A phenylalanine on one of the target's helices, with leucines and a tyrosine nearby, marks a largely hydrophobic site bordered by a few charged side chains. The target is a TetR/AcrR family transcriptional regulator from Enterobacteriaceae, and the minibinder is a 79-residue chain that meets it with two helices. All structures and binding changes here come from computer modelling, not from measurement.

Target sequence: MTAKSILSQHRRPLFMPANMNRPHHARKTRSCSPEKTARTRQQIARAALEEFSAQGFARASISNISKRAGVAKGTVYNYFPTKELLFEAVLKEFIATVRTELESSPRRNGETVKAYLLRVMLPAVRKIDDASTGRARIAHLVMTEGSRFPVIAQAYLREIHQPLQQAMTQLIQEAASAGELKAEQLLCFPCLLLAPNWFGMVYNEVLNPAAPVSTGDLFEAGIGAFFR

Starting binder: SKLTEEQKSAIYILIAVLAFQLEILFDAGYFNANNPNNPDGDPGDIDNPEDREQFEKFAKMLMQLMQQLMQMLKEDEEA

The two are predicted to dock like this:
Amino acid sequence: MTAKSILSQHRRPLFMPANMNRPHHARKTRSCSPEKTARTRQQIARAALEEFSAQGFARASISNISKRAGVAKGTVYNYFPTKELLFEAVLKEFIATVRTELESSPRRNGETVKAYLLRVMLPAVRKIDDASTGRARIAHLVMTEGSRFPVIAQAYLREIHQPLQQAMTQLIQEAASAGELKAEQLLCFPCLLLAPNWFGMVYNEVLNPAAPVSTGDLFEAGIGAFFR
Amino acid sequence: SKLTEEQKSAIYILIAVLAFQLEILFDAGYFNANNPNNPDGDPGDIDNPEDREQFEKFAKMLMQLMQQLMQMLKEDEEA
């Protein structure tokens, strides 16, 4: 079994607390409906994002999250025993959309890295411009509270930044080997490929929410400048 | 309008990111045909119409964003 095959089979654990041991989550009798369990986690994660955004990490409470989600507090606790795990779940929820799109759309034979990024990654990046996804609010939270609460910065680094950077690093290396890379410094600084995304999320959320820039347009222009 | 300290910090960070991306474009030779600071650049890359169009689009966007951030700081000092 390859590492790629193992990763594709772990989609469900990304939405579940690690402390559930080895069992299939939510017990087979009551929770044998993966679709209902996934909807409940998403409902709680969306409510959690709203609470974290409104109160900050320190003041956010599971009680308020349960009220926002329209579920009992015990239900939230069963899925997410701590705020830290709930914040990780919020992050995993948002990256899962990108992962699903990447897994359903592998690189085609002969497809350049540029063409692949434009076909698959650009649509995912354009969802950052959709305020209902909350991605810009997560970036804002990490920027404003990450130094005071290293756990949220570390969760963002582990759950969002590192997987995306690893995927981009691999694509940049492949482009360089194929003679497709116009900006060789990306080999040393792969995070700069995603810098337009950070710019858009911070600018739109913190500086000018009334007149946002298109994060997708910034990313597309960067791809055009960096790759053949 | 008056900027919060959080907003000022965000502006300085974003300016640094934009400046570094522009520096990568300079080092890749996109300014080489007419750039006295990089006379050894490869004129062929600048002469490719598609590369030139994509470079100019991205560089123009970065410079416009830089100008917007600088203007926000100027307006805050005047408020």
């Amino acid at each position: 079994m390859t590492a790629k095959s193992i990763l594709s089979q772990h989609r469900r654990p990304l939405f579940m607390p690690a402390n559930m041991n080895r069992p299939h989550h939510a017990r087979k009798t009551r929770s044998c409906s993966p679709e209902k369990t996934a909807r409940t986690r998403q409902q709680i994660a969306r409510a959690a994002l709203e609470e974290f955004s409104a109160q900050g990490f320190a003041r956010a409470s599971i009680s308020n999250i349960s009220k926002r989600a329209g579920v009992a507090k015990g239900t939230v606790y069963n899925y997410f025993p701590t705020k830290e795990l709930l914040f990780e779940a919020v992050l995993k929820e948002f990256i899962a959309t990108v992962r699903t799109e990447l897994e359903s759309s592998p690189r085609r034979n002969g497809e350049t890295v540029k063409a692949y990024l434009l076909r698959v990654m650009l649509p995912a990046v354009r969802k950052i411009d959709d305020a209902s996804t909350g991605r810009a609010r997560i970036a804002h939270l990490v920027m404003t509270e990450g130094s005071r609460f290293p756990v949220i910065a570390q969760a963002y680094l582990r759950e969002i930044h590192q997987p995306l950077q690893q995927a981009m690093t691999q694509l940049i290396q492949e482009a360089a080997s194929a003679g497709e890379l116009k900006a060789e410094q990306l080999l040393c600084f792969p995070c700069l490929l995603l810098a337009p995304n950070w710019f858009g999320m911070v600018y739109n959320e913190v500086l000018n929410p009334a007149a946002p820039v298109s994060t997708g347009d910034l990313f597309e222009a960067g791809i055009g400048a960096f790759f053949r | 309008s008056k900027l919060t300290e959080e907003q000022k910090s965000a502006i300085y960070i974003l300016i640094a990111v934009l400046a570094f991306q522009l520096e990568i474009l300079f080092d890749a030779g996109y300014f080489n045909a007419n750039n006295p600071n990089n006379p050894d650049g490869d004129p062929g890359d600048i002469d490719n119409p598609e590369d030139r169009e994509q470079f100019e689009k991205f560089a123009k966007m970065l410079m416009q964003l830089m100008q917007q951030l600088m203007q926000m700081l100027k307006e805050d000092e005047e408020a």

That phenylalanine, F199, touches binder residues L14, L18, L65 and L69. Each trial makes substitutions in the current lead, initially the starting binder, and is compared with it.

What does L14V+I24G+A28I do to the first helix? Predicted binding is far weaker. Binder L14 rests against target F199, V202 and Y203, I24 against Q185 and L192, and A28 against A183. The variant cannot be placed reliably, but shortening two hydrophobic side chains and enlarging a small one plausibly spoils the fit.

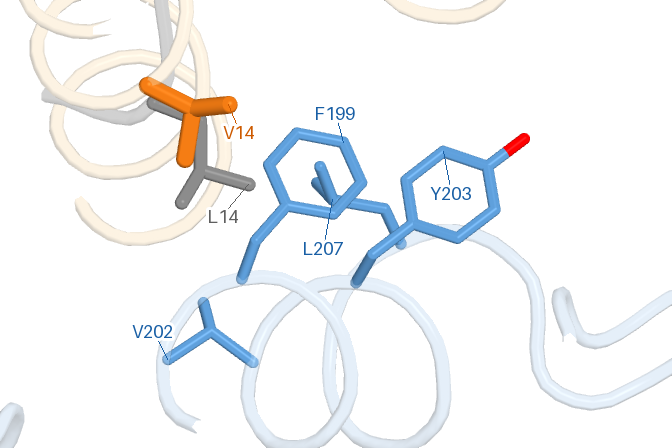
L14V, laid onto the earlier pose, near F199, V202, Y203 and L207, with the old side chain gray, the new one orange and target residues blue. Here and below, any dashes link polar atoms that lie close in one sampled model; the text counts only contacts that most of the models share.

How does E6R+I11A fare? It ranks worse. Binder E6 hydrogen-bonds to target H140 and touches T144 and V206, while I11 meets L207. The new arrangement is uncertain, so either the charge reversal or the smaller hydrophobic side chain could be responsible.

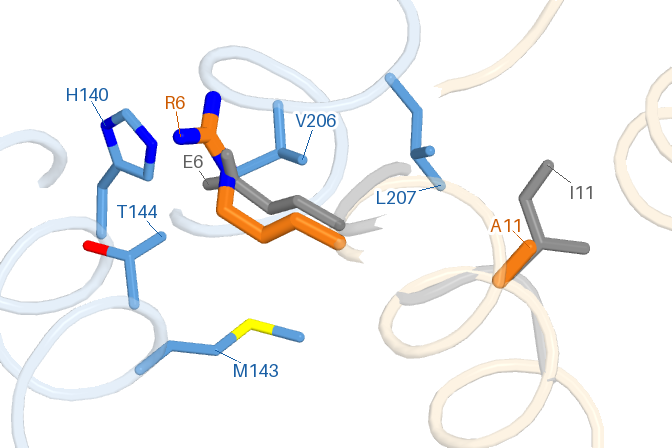
E6R+I11A beside target H140, T144, V206 and L207.

What happens with F20L+F55V, one substitution on each helix? Computed binding goes up, and this becomes the current lead. L20 keeps the phenylalanine's contacts with target F189 and L192, and V55 settles against target A225, which F55 only grazed. Binder M61 gains target A221, while binder Y30 loses its hydrogen bond to the A225 backbone. Smaller hydrophobic groups may seat more easily here, though neither is tested alone.

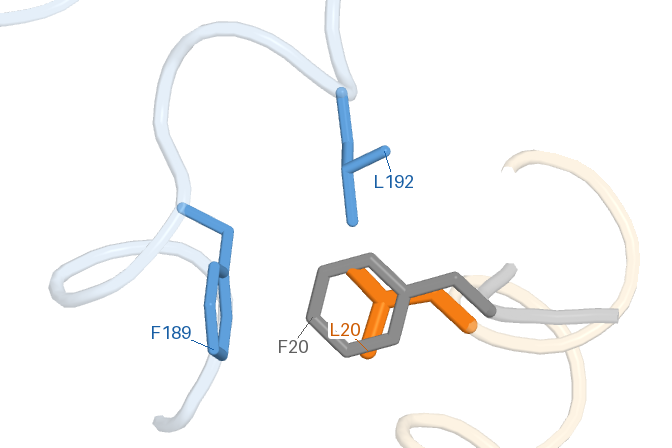
F20L next to target F189 and L192.

How does F58V+M61E compare? The calculation strongly disfavors it, and no dependable pose emerges. Binder F58 spreads over target L218, A221, G222, A225 and F226, with M61 alongside on L218 and A221. Valine probably covers too little of this patch, and glutamate would bring charge to a nonpolar surface.

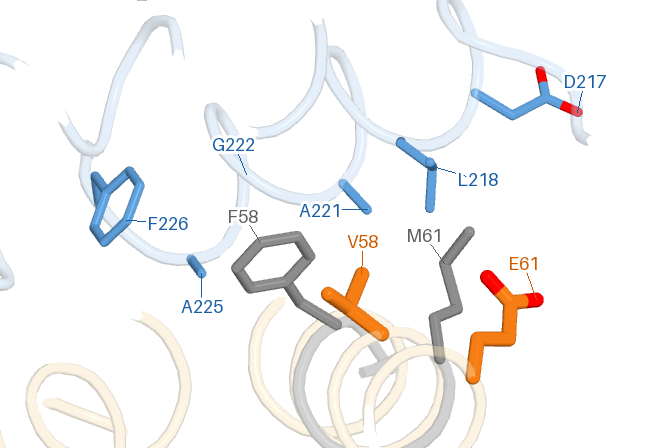
F58V+M61E by target D217, L218, A221, G222, A225 and F226.

What about D40N, in the binder's loop? The ranking hardly moves, and the current lead stays. Neither aspartate nor asparagine keeps a lasting contact with the target, which probably explains why the charge matters little.

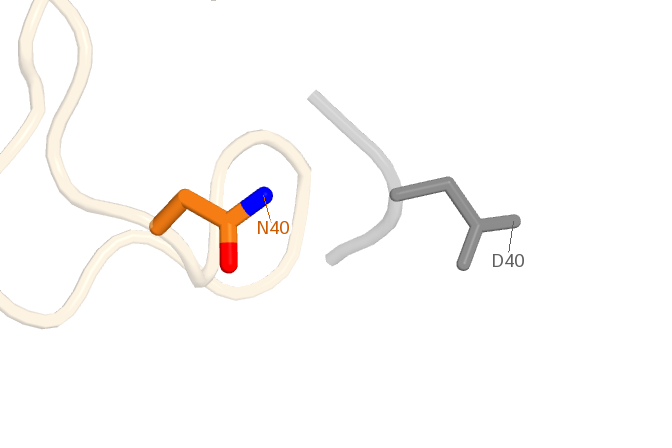
D40N, with the old binder laid onto the new pose and no target residue close enough to draw.

And D45G, further along the loop? Predicted binding is about the same, so it is not kept. Glycine gives up the salt bridge from D45 to target R228, suggesting that this peripheral pairing adds little.

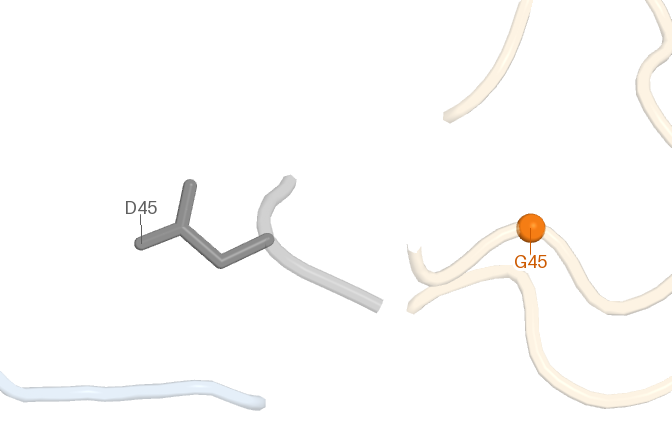
D45G, with the old binder laid onto the new pose and no target residue near enough to show.

Where does E6A+Q7H+L62V land? It underperforms in silico. A6 still touches target T144. H7 trades the glutamine's hydrogen bond to the target's V206 backbone and its L207 contact for a hydrogen bond to H140 and contact with V206. V62 loses a faint touch on target L218. Binder V17 and Q21 pick up target L192 and F226, respectively, but the gains apparently do not cover the losses.

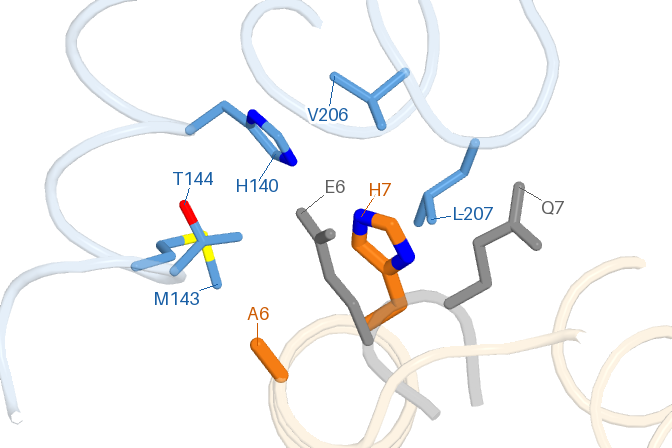
Q7H and E6A near target H140, T144, V206 and L207.

What comes of M61L+Q68Y on the second helix? Computed binding drops sharply, leaving the geometry unresolved. Binder M61 lies against target L218 and A221, and Q68 hydrogen-bonds to target Y203. Leucine preserves the hydrophobic character, so a bulky ring disrupting that hydrogen bond is a plausible, unconfirmed cause.

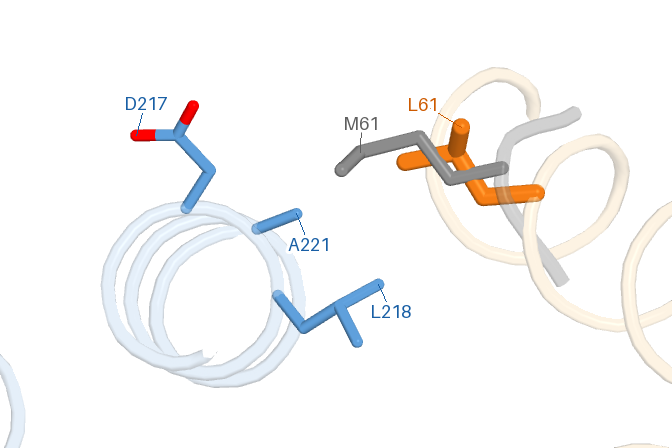
M61L beside target D217, L218 and A221.

How is E6W+F58H+M72E judged? It ranks far worse, with no trustworthy placement. Tryptophan adds bulk by target T144, histidine offers a smaller, more polar ring to the patch around G222, and glutamate replaces a methionine touching target Y203, L207 and N208. The last two probably suit their largely hydrophobic surroundings poorly.

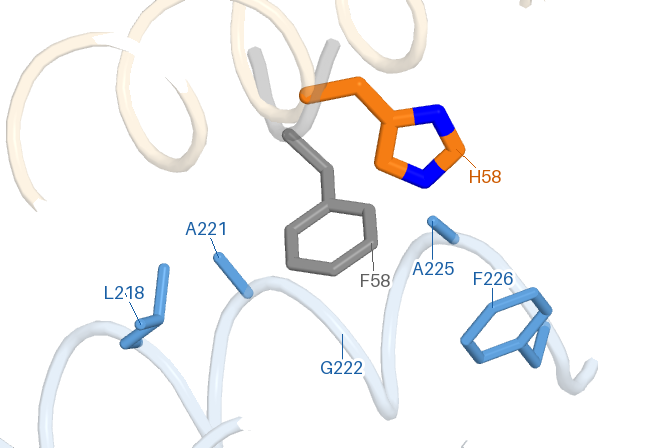
F58H, laid onto the earlier pose, over target L218, A221, G222, A225 and F226.

What is the result of D45E+F58V? Predicted binding is much weaker, and the pose is uncertain. Glutamate retains the charge that paired with target R228, and even removing that charge made little difference. Suspicion therefore falls on losing the binder's ring at 58.

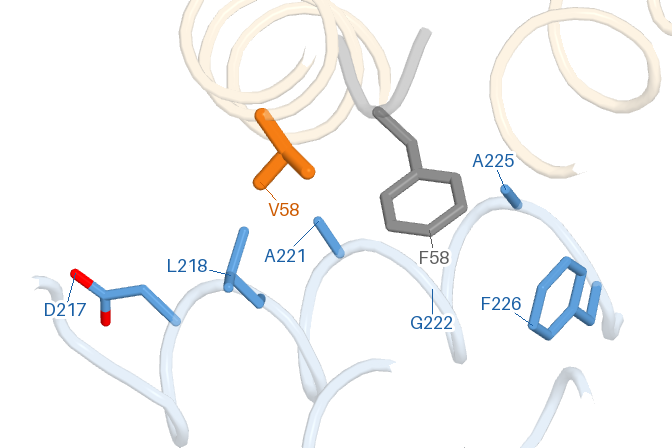
F58V facing target L218, A221, G222, A225 and F226.

What does F58Y do by itself? The calculation favors it, making it the current lead. Tyrosine covers the same target residues, L218, A221, G222, A225 and F226, while binder D45 loses its salt bridge to target R228. The small alanines and glycine probably leave room for a broad ring. No hydrogen bond appears for the hydroxyl, so the contacts do not explain tyrosine's advantage.

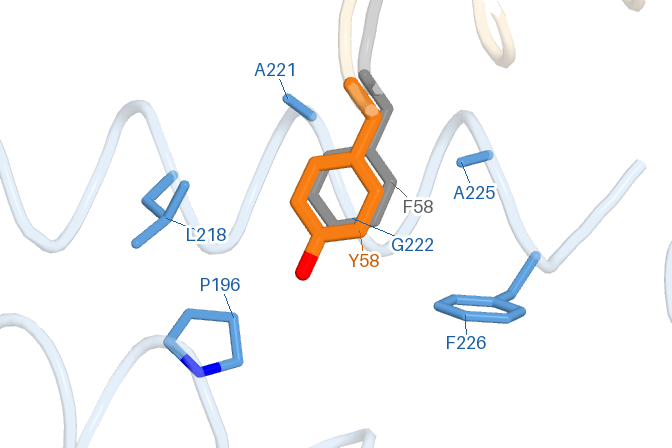
F58Y among target P196, L218, A221, G222, A225 and F226.

How does I11M+M72K perform? It underperforms badly in silico. Both new side chains touch target L207, but K72 lacks the methionine's contacts with Y203 and N208. Binder Q7 shifts onto target V206, losing its hydrogen bond to that backbone and its L207 contact, and binder Y58 loses target L218. A charge beside L207 may unsettle this end, though I11M could contribute.

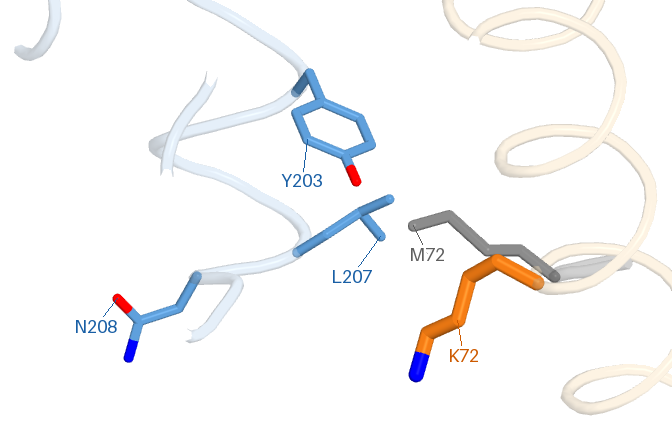
M72K near target Y203, L207 and N208.

What follows from E6D? Computed binding is essentially unchanged, and the current lead stands. The shorter acid only brushes target T144, and binder M72 loses target Y203 and N208. Close contact with T144 seems dispensable, and those methionine contacts alone may not explain the previous result.

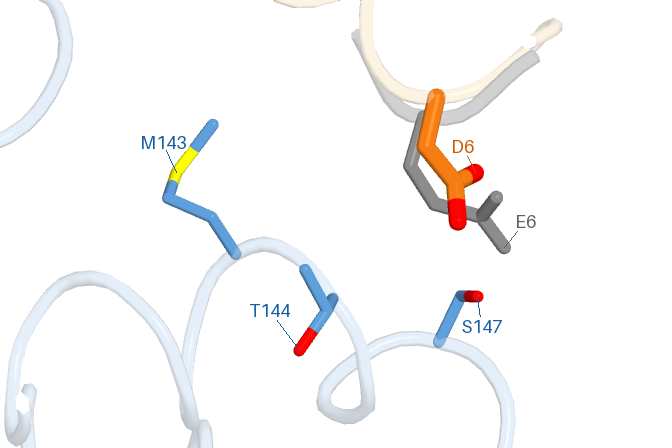
E6D by target M143, T144 and S147.

And I11R+D42N? The pair is heavily disfavored by the calculation and cannot be positioned with confidence. Binder D42 sits in the loop without a persistent target partner. The likelier cause is arginine, which replaces the isoleucine against target L207 with a long, charged side chain.

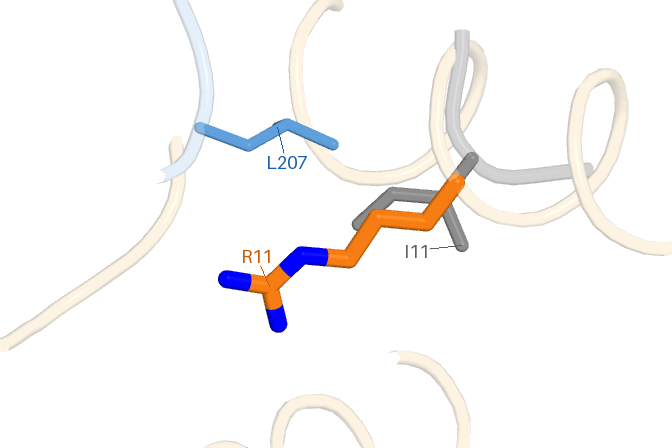
I11R next to target L207.

What happens around target F199 with L14A+L18F+L65K? Computed binding goes down steeply. All three binder leucines touch that ring, with L14 also reaching target V202 and L65 reaching L218. No reliable structure separates the effects, but a cavity, extra bulk and a buried charge are all plausible liabilities.

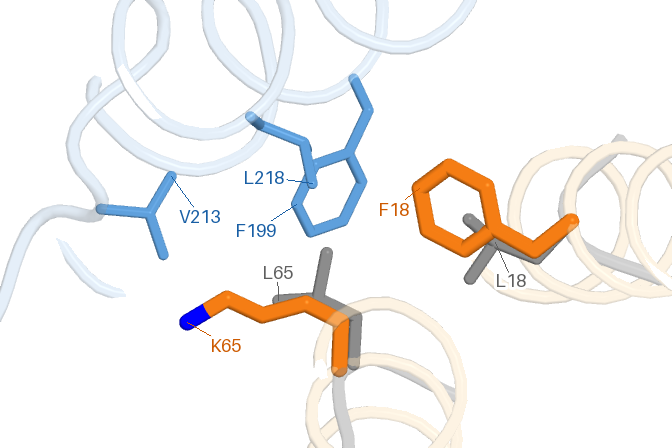
L65K and L18F around target F199, V213 and L218.

How does L18N+L20A+Q54E rank? It ranks better and becomes the current lead. N18 still touches target F199, and A20 keeps target L192 but releases F189. E54 turns the glutamine's hydrogen bonds with target K114 and K182 into salt bridges, while staying against G224. Binder D51 gains a salt bridge to target R228, and binder M72 loses target L207. Charge complementarity is an appealing explanation, but no variant isolates it.

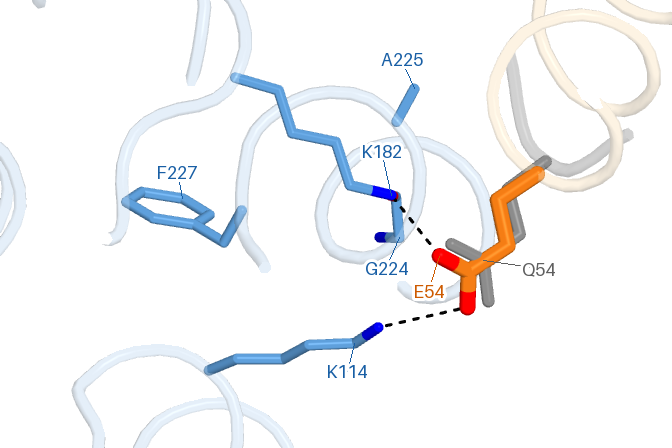
Q54E beside target K114, K182 and G224.

What difference does D51E+M61I make? It ranks about level and is not carried forward. E51 keeps the salt bridge to target R228 and lies against it, but swaps the K182 salt bridge for a backbone hydrogen bond. I61 only skims target L218 and A221. These shifts may be minor, or may cancel.

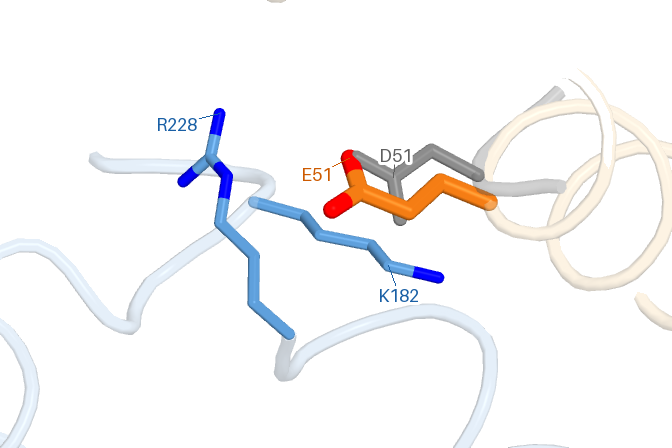
D51E with target K182 and R228.

The best design overall comes from the L18N+L20A+Q54E trial and carries L18N+F20A+Q54E+F55V+F58Y relative to the start. It ranks far better than the starting binder, and its interface is predicted with confidence.

Final binder: SKLTEEQKSAIYILIAVNAAQLEILFDAGYFNANNPNNPDGDPGDIDNPEDREEVEKYAKMLMQLMQQLMQMLKEDEEA

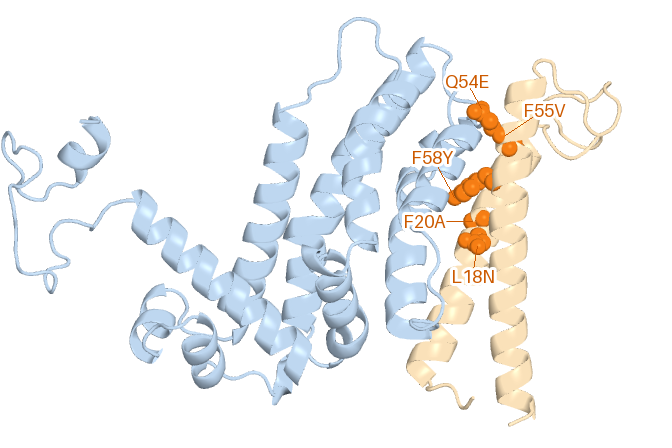
The final complex, with the target pale blue, the binder pale orange and side chains that differ from the start as orange spheres.

For this target, the predictions favor a broad aromatic ring at binder position 58, tyrosine ahead of phenylalanine, over target A221, G222 and A225. They favor keeping the binder's hydrophobic L14, L65 and L69 around target F199, I11 against L207, M72 near Y203 and I24 against L192. Binder Q7 and Q68 supply hydrogen bonds to the target's V206 backbone and Y203. Acids at binder 51 and 54 complement target K114, K182 and R228, while smaller side chains fit at 20 and 55 and asparagine is accepted at 18. Loop positions 40 and 45 appear to matter little.

The calculation disfavors designs with valine or histidine at binder 58, shortened side chains at 14 or 24, or charges at 11, 61, 65 or 72. Those substitutions all come in combinations, so their individual costs remain inferences.